# Nanobody mutations at the interface with a DUF3791 domain-containing protein

The target was a DUF3791 domain-containing protein from Lentisphaerota.

Target sequence: MTQEEKKLAFISFCVEEYKTRIGAEGGKVMDFFRRNGVLDYLLENYEVLHSFGANEIIKDIECFLRNRNKSL

Starting nanobody (the binder, numbered sequentially): QVKLQESGGGLVQPGGSLRLSCASSVPLRNFNIAGWYRQAPGKQRELVAGILRGGSTAYADSVKGRFTISRDDAKNTVFLQMNSLTTEDTAVYYCNAIALSGSSTYSYWGQGTQVTVSS

Co-folded model of the target and the binder:
Amino acid sequence: MTQEEKKLAFISFCVEEYKTRIGAEGGKVMDFFRRNGVLDYLLENYEVLHSFGANEIIKDIECFLRNRNKSL
Amino acid sequence: QVKLQESGGGLVQPGGSLRLSCASSVPLRNFNIAGWYRQAPGKQRELVAGILRGGSTAYADSVKGRFTISRDDAKNTVFLQMNSLTTEDTAVYYCNAIALSGSSTYSYWGQGTQVTVSS
């Protein structure tokens, strides 16, 4: 896979895991991540973040959102 | 200004050990992610190890089982314990930390410390 394809797969993984954890709809999660800088955060830190498991990544995303006073 | 300062590099024989330190001018609790990267001559910088605020760690395959990242919040320091070193580990090692502040993210880098593994 190209580096771009790996990053897109990682984003999809994060969206799916967050969707499942929160009980939200996938389209709403993706839009929420885009609007609140989560996608950029995940892409910018792909190299380190993609090596962590789902629980750790979701906790990290929640911390990111909490620091920005955002919730779905 | 946030500053990260690496130390602990040096010359070591194959099979030896080194412990790198990354001292932060601010509390480590300000960082969501901290990590060690390395760059050997003529190569791109690569991730060596990362640690999240919650304590979870991740490693590059090439160092797994030999290197250990840790953090000491009381000392504001991130460590990299490097064991069973080989010549392939020769590189400049950089500390990196990612802070979340308000609506922004900030990436900080140290200046690096040289590790040389040679007979």
């Amino acid at each position: 896979m190209t580096q771009e394809e790996k990053k897109l797969a990682f984003i999809s993984f994060c969206v799916e895991e967050y969707k499942t954890r929160i009980g939200a709809e996938g389209g709403k999660v993706m839009d929420f991540f885009r609007r609140n800088g989560v996608l950029d955060y995940l892409l910018e830190n792909y190299e380190v973040l993609h090596s962590f498991g789902a629980n750790e990544i979701i906790k990290d995303i929640e911390c990111f959102l909490r620091n920005r006073n955002k919730s779905l | 200004q946030v500053k990260l300062q690496e130390s602990g590099g040096g010359l070591v024989q194959p099979g030896g050990s080194l412990r790198l330190s990354c001292a932060s001018s601010v509390p480590l609790r300000n960082f969501n992610i901290a990590g060690w990267y390395r760059q050997a001559p003529g190569k791109q910088r690569e991730l060596v190890a990362g640690i999240l605020r919650g304590g979870s760690t991740a490693y590059a395959d090439s160092v797994k089982g030999r290197f250990t990242i840790s953090r000491d919040d009381a000392k504001n320091t991130v460590f990299l314990q490097m064991n069973s070193l080989t010549t392939e580990d020769t590189a400049v090692y950089y500390c990196n930390a990612i802070a979340l502040s308000g609506s922004s993210t900030y990436s900080y880098w140290g200046q690096g410390t040289q590790v040389t593994v040679s007979s």

All structures and binding outcomes described here came from computation, and none was measured experimentally.

## The binder loops along the target helices

In round 1, A58R/S103R reduced predicted binding relative to the starting design, which remained the template. Binder A58, in CDR2, had rested against target S51 and F52, while S103, in CDR3, had only grazed target R68. The mutant could not be placed reliably on the target. Arginine may have crowded the alanine site or been repelled by R68, but the two effects could not be separated.

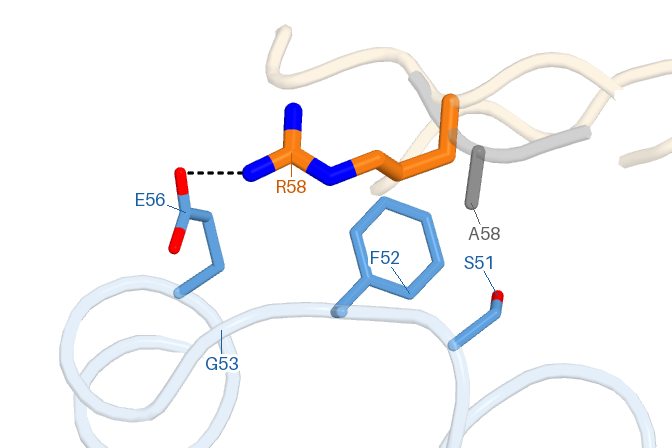
A58R near target S51, F52 and E56, with the old side chain in gray, the new one in orange and target residues in blue. Only one of the repeated predictions is pictured each time, with dashes for its possible hydrogen bonds; a bond that most other predictions lack is treated as absent in the text.

Round 2 introduced G50M/I98N, and predicted affinity fell sharply. Binder G50, in CDR2, had lain at the edge of contact with target V48 and F52, and CDR3 residue I98 had leaned on target N45. No dependable binding geometry emerged. Methionine may have needed more room than glycine left, or asparagine may have been a poor substitute for a nonpolar contact.

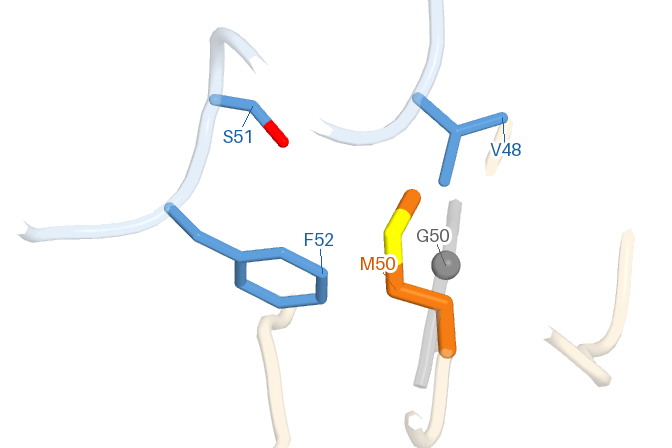
G50M beside target V48, S51 and F52.

With N32Q/L100V, in round 3, the modelled interaction became much stronger. Binder N32, in CDR1, had hydrogen-bonded to target D60. Glutamine kept that bond, added one to the D60 backbone and lay against target Y41 and F64, probably helped by its extra methylene. In CDR3, L100 had touched both of those aromatic residues, whereas valine touched only F64. The smaller residue may have made room for glutamine, although neither mutation was tested alone. This design became the template.

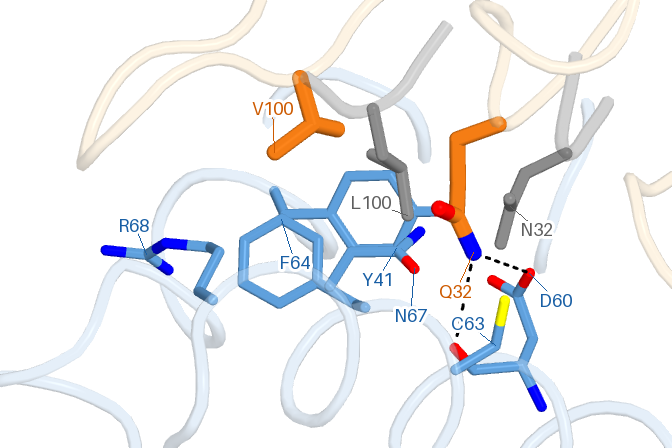
N32Q/L100V among target Y41, D60, F64 and R68.

The round 4 mutant, L52R/I98R, was predicted to bind far more weakly. Binder L52, in CDR2, had sat against target F52 and D60, and I98 against target N45. With arginines there, the complex was too uncertain to interpret. Long, charged side chains plausibly suited these nonpolar contacts poorly, despite the nearby acidic D60.

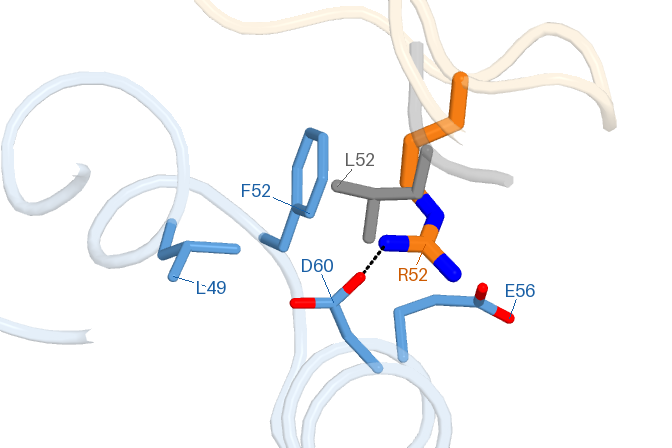
L52R near target L49, F52, E56 and D60.

In round 5, G54I/I98V improved predicted binding. Binder G54, in CDR2, had made no consistent contact, whereas isoleucine reached target E56, K59 and C63. It presumably covered the cysteine and the aliphatic portions of the charged side chains. V98 preserved the contact with target N45. The added surface at position 54 was the likelier explanation, though it was not isolated. Both mutations joined N32Q/L100V in the template.

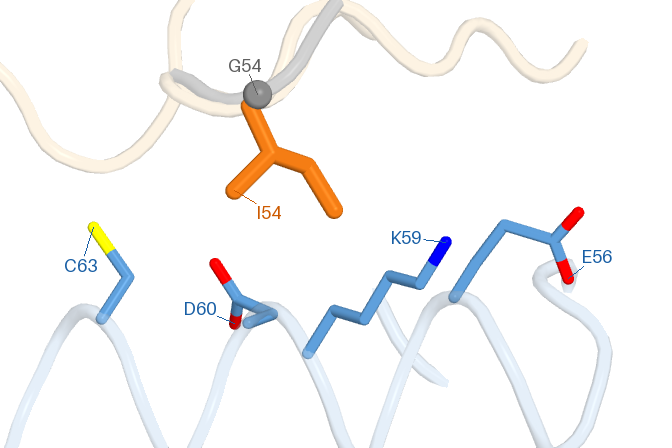
G54I next to target E56, K59, D60 and C63.

## The flanks of CDR2 and CDR3

T57I/T105V left predicted binding essentially unchanged in round 6 and was not retained. Binder position 57, in CDR2, only skimmed target F52 with either side chain. In CDR3, valine kept the contact of T105 with target Y41 but, lacking a hydroxyl, lost the hydrogen bond to target E44. Elsewhere, binder L52 gained target L49 while A58 lost target S51, among other shifts. The E44 bond thus appeared dispensable in this setting.

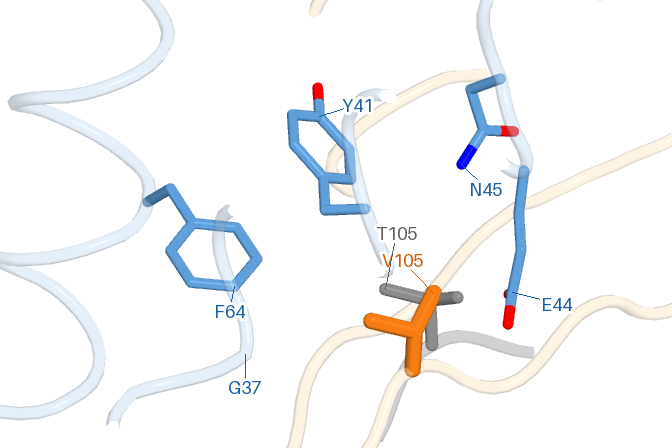
T105V beside target Y41, E44 and N45.

Round 7 tested R53I/V100M, which drew about level with the template in the prediction and did not replace it. Binder R53, in CDR2, had contacted target C63 and hydrogen-bonded to N67, whereas isoleucine merely brushed target D60 and C63. Methionine at binder position 100 kept target F64 and exchanged R68 for Y41. Either the lost contacts mattered little or gains, including binder I54 reaching target D60, offset them.

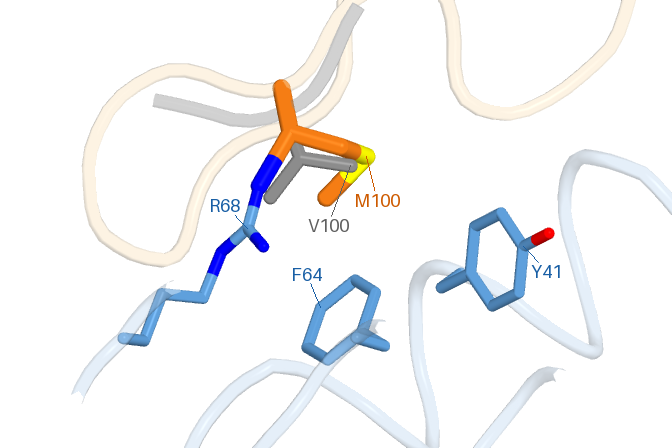
V100M near target Y41, F64 and R68.

Predicted affinity also held steady with T57W/T105N in round 8, so the template stood. Even tryptophan at binder position 57 hardly reached target F52, suggesting that this side chain pointed away from the interface. Binder N105 retained target Y41 and the hydrogen bond to E44, and added a bond to N45. That brought no net benefit, perhaps because exposed polar groups bond about as well to water.

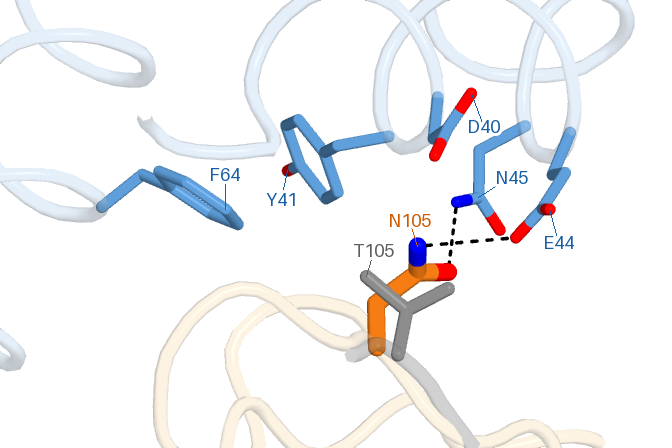
T105N beside target Y41, E44 and N45.

## Contacts around target F52, D60 and F64

In round 9, L52P/A58S came out far behind in the prediction. Proline at binder position 52 kept target F52 but lost D60. Binder S58 gave up the alanine's contact with target F52, touching V48 instead and hydrogen-bonding to its backbone and to S51. These new bonds evidently did not compensate, possibly because nonpolar cover of F52 mattered more or because proline strained CDR2.

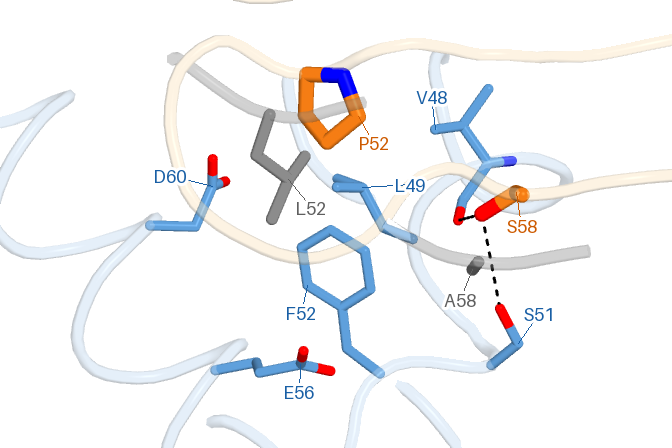
L52P/A58S around target V48, S51, F52 and D60.

G50Y/V100T weakened the modelled interaction in round 10. Where binder G50 had scarcely met the target, tyrosine pressed against target V48 and F52 and hydrogen-bonded to S51 and the V48 backbone. However, binder A58 lost target S51. T100 kept target F64 and traded R68 for Y41. Tyrosine may have crowded its neighbours, or the threonine hydroxyl may have been unfavorable beside aromatic rings.

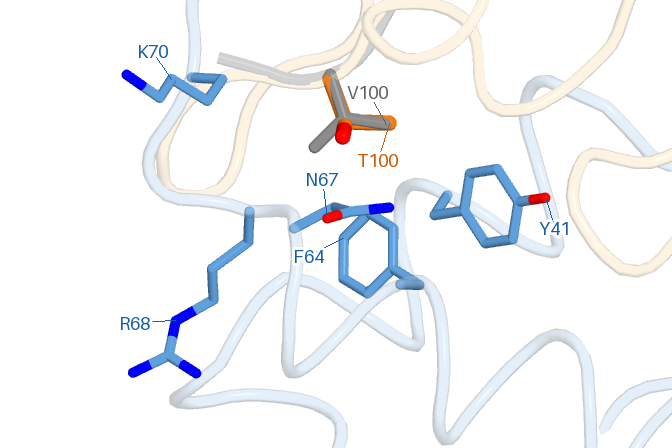
V100T near target Y41, F64 and R68.

The Q32M/L52M mutant of round 11 was predicted to bind more weakly. Binder M32 contacted target Y41, D60, C63 and F64 but could not reproduce the glutamine's hydrogen bonding to D60. Binder M52 kept target F52 and D60 and extended to E56 and I57. Since the nonpolar contacts broadened, the missing amide at position 32 was the more plausible cause.

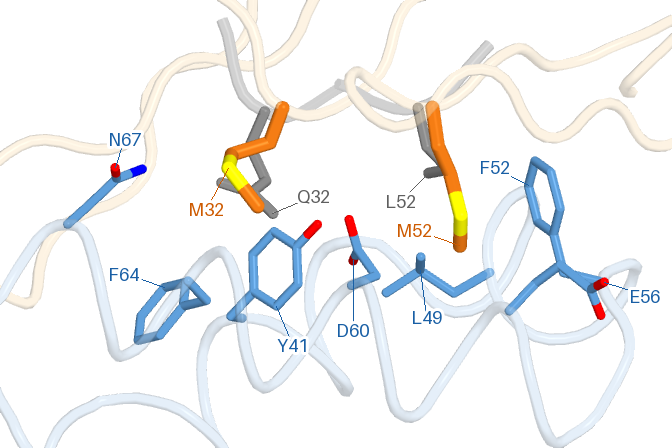
Q32M/L52M among target Y41, F52, E56, D60 and F64.

Round 12 combined L52E/G102A, and predicted binding was greatly reduced. Binder L52 had contacted target F52 and D60, and the backbone of G102, in CDR3, had hydrogen-bonded to target R68. The mutant gave no trustworthy complex. Glutamate would have brought negative charge close to target E56 and D60, while alanine might have restricted a loop conformation available to glycine.

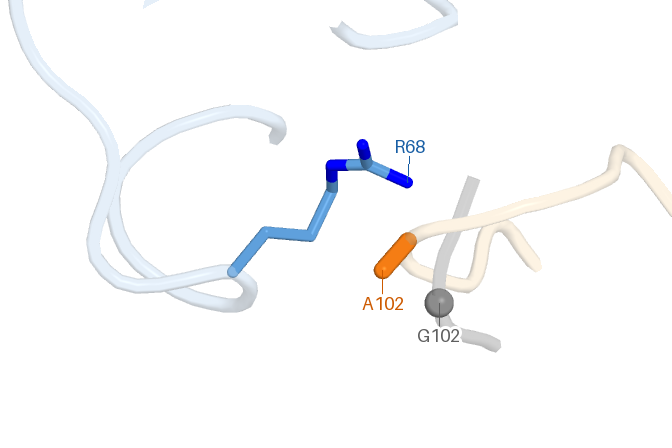
G102A near target R68, with the variant laid onto the earlier design's pose.

Predicted affinity fell with Q32S/R53L in round 13. Binder S32 retained only target Y41, losing F64 and the hydrogen bonding to D60. Binder L53 stayed against target C63 without the arginine's bond to N67. That bond had also been lost in round 7 at no net cost, which pointed toward the shortened side chain at position 32.

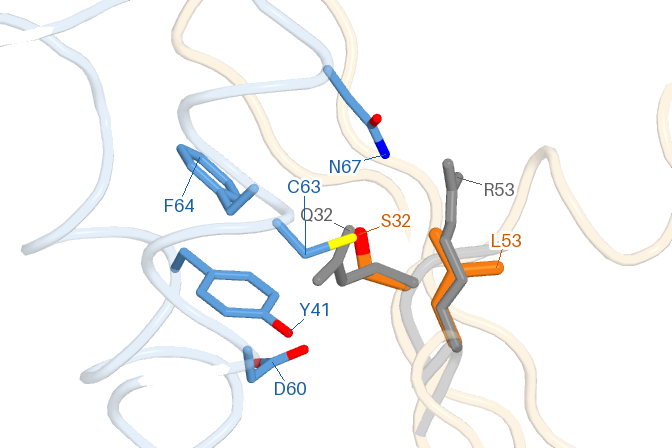
Q32S/R53L near target Y41, D60, C63, F64 and N67.

In round 14, G50Y/S56I made the modelled interaction much weaker. Binder G50 had lightly touched target V48 and F52, and S56, in CDR2, had rested on target F52 and E56. The mutant's position on the target remained unresolved. Enlarging two small residues around F52 may have prevented a close approach, consistent with the earlier predicted losses involving position 50.

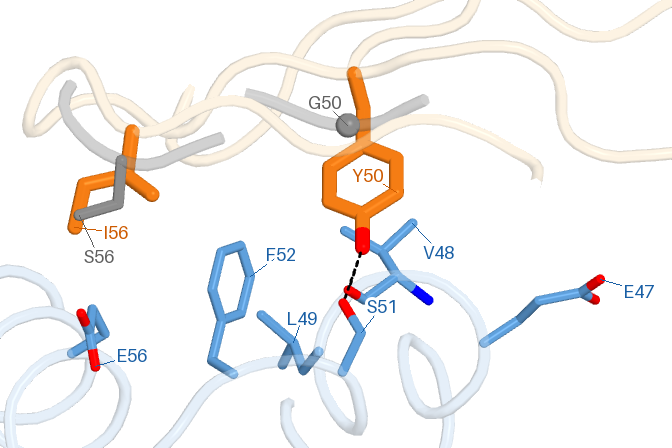
G50Y/S56I around target V48, S51, F52 and E56.

## The surface around target C63 and R68

I54L/S103R, in round 15, had little effect on predicted binding and was not carried forward. Binder L54 kept target K59 and C63 but lost E56. Binder S103 had hydrogen-bonded to target R68, whereas arginine bonded to the backbone of target R35. This tolerance made A58R the likelier source of the loss in round 1, although the template had since changed.

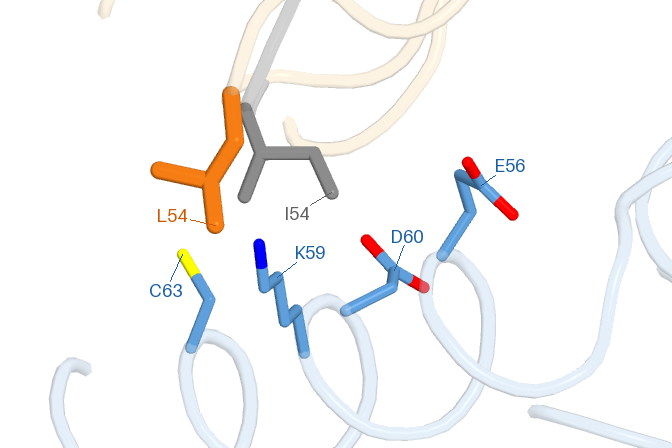
I54L beside target E56, K59 and C63.

Round 16 brought I54P/T57A, which came out behind in the prediction. Proline at binder position 54 held none of the isoleucine's contacts with target E56, K59 and C63. Binder A57, like threonine, was marginal to target F52. Given the earlier tolerance at position 57, the loss probably arose at position 54, through reduced contact or an altered loop shape.

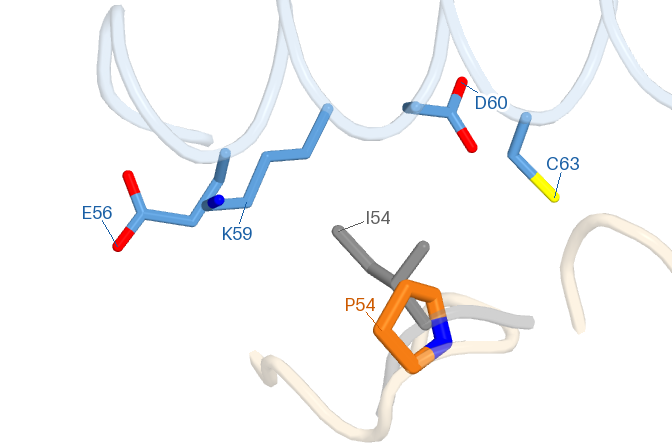
I54P near target E56, K59 and C63.

Predicted binding was about unchanged by L52M/S104G in round 17, and the template was kept. Binder M52 retained target F52 and D60 and added E56, while position 104, in CDR3, stayed peripheral to target R68. Binder Q32 gained a hydrogen bond to target N67, and I33 shifted from target Y41 and N45 toward F52, with V98 also leaving N45. The apparent tolerance of L52M further implicated Q32M in round 11.

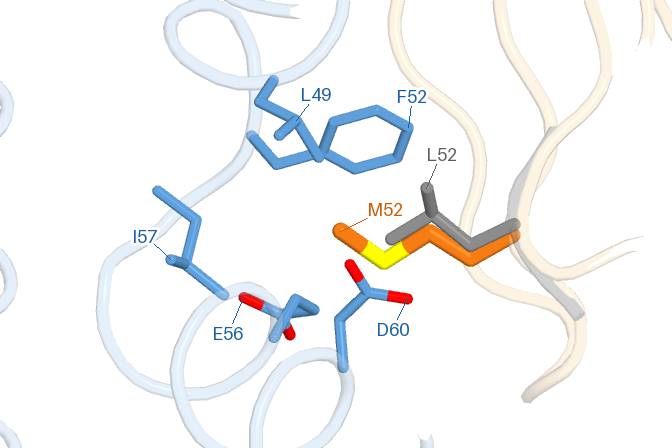
L52M among target L49, F52, E56 and D60.

In round 18, V98L/S103D neither raised nor lowered predicted affinity appreciably and was not adopted. Binder L98 contacted target Y41 in place of N45. Binder D103 hydrogen-bonded to target R68 through its backbone, with no salt bridge evident despite the opposite charges. Binder G102 lost its bond to R68 and T105 lost target Y41, while Q32 and V100 reached target N67. The contacts seemed to redistribute without net gain.

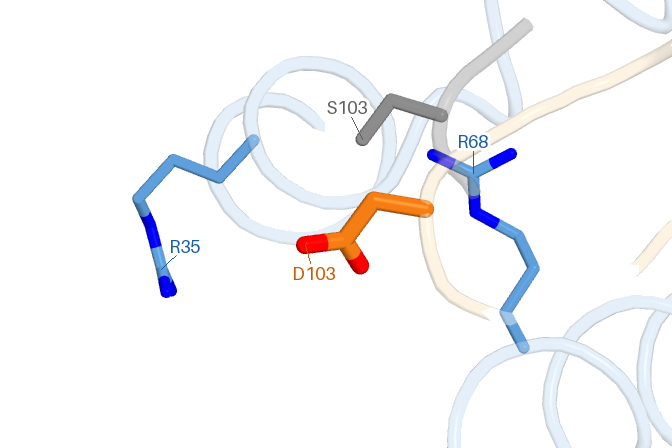
S103D near target R35 and R68.

Q32G/R53N, in round 19, was predicted to bind much more weakly. Binder G32 lost target F64 and the hydrogen bonding to D60, remaining only faintly in touch with Y41 and D60. Binder N53 kept target C63 but not the bond to N67. Binder S56, A58 and T105 also lost contacts, suggesting that removal of the glutamine side chain loosened the wider interface.

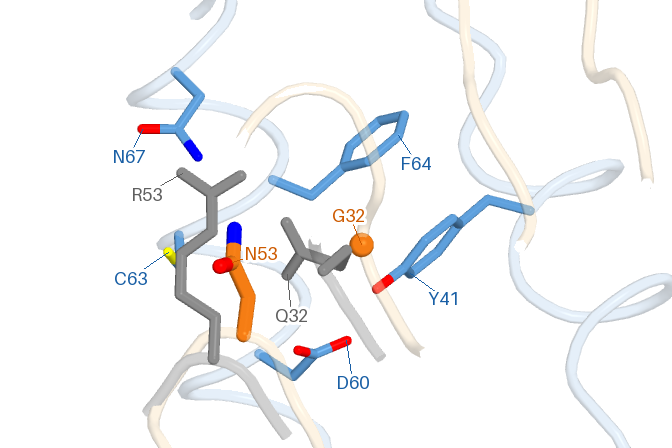
Q32G/R53N near target Y41, D60, C63, F64 and N67.

## The interface as a whole

The best design was the round 5 template, N32Q/G54I/I98V/L100V. Its interface was modelled with confidence, and it was predicted to bind far more tightly than the starting nanobody.

Final sequence: QVKLQESGGGLVQPGGSLRLSCASSVPLRNFQIAGWYRQAPGKQRELVAGILRIGSTAYADSVKGRFTISRDDAKNTVFLQMNSLTTEDTAVYYCNAVAVSGSSTYSYWGQGTQVTVSS

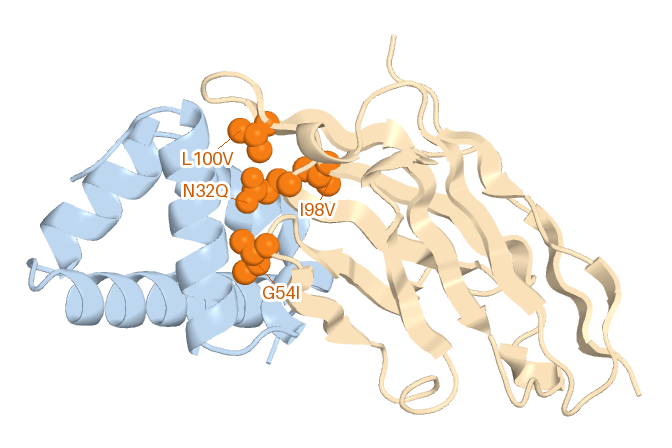
The final complex, with the target in pale blue, the binder in pale orange and side chains that differ from the start as orange spheres.

Because mutations came in pairs, the preferences of individual positions were inferred. The predictions most consistently favored glutamine at binder position 32, long enough to lie against target Y41 and F64 and polar enough to hydrogen-bond to D60. They also favored isoleucine or leucine at 54, against target K59 and C63, and leucine or methionine at 52, against target F52. Aliphatic residues suited 98, near target N45, and valine or methionine suited 100, on target F64. Binder I33 and framework L47 supplied further nonpolar contact around target V48 but were never varied.

Small residues were favored at binder positions 50, 56 and 58, around target F52, while 53, 57 and 103 to 105 appeared more permissive. Glycine at 102, whose backbone bonded to target R68, was never shown to be replaceable. The predictions argued against charge at 52, polar or charged residues at 98, proline at 52 or 54, bulk at 50, and shortening the side chain at 32 or removing its amide. Extra hydrogen bonds at the expense of existing nonpolar contacts brought no predicted advantage.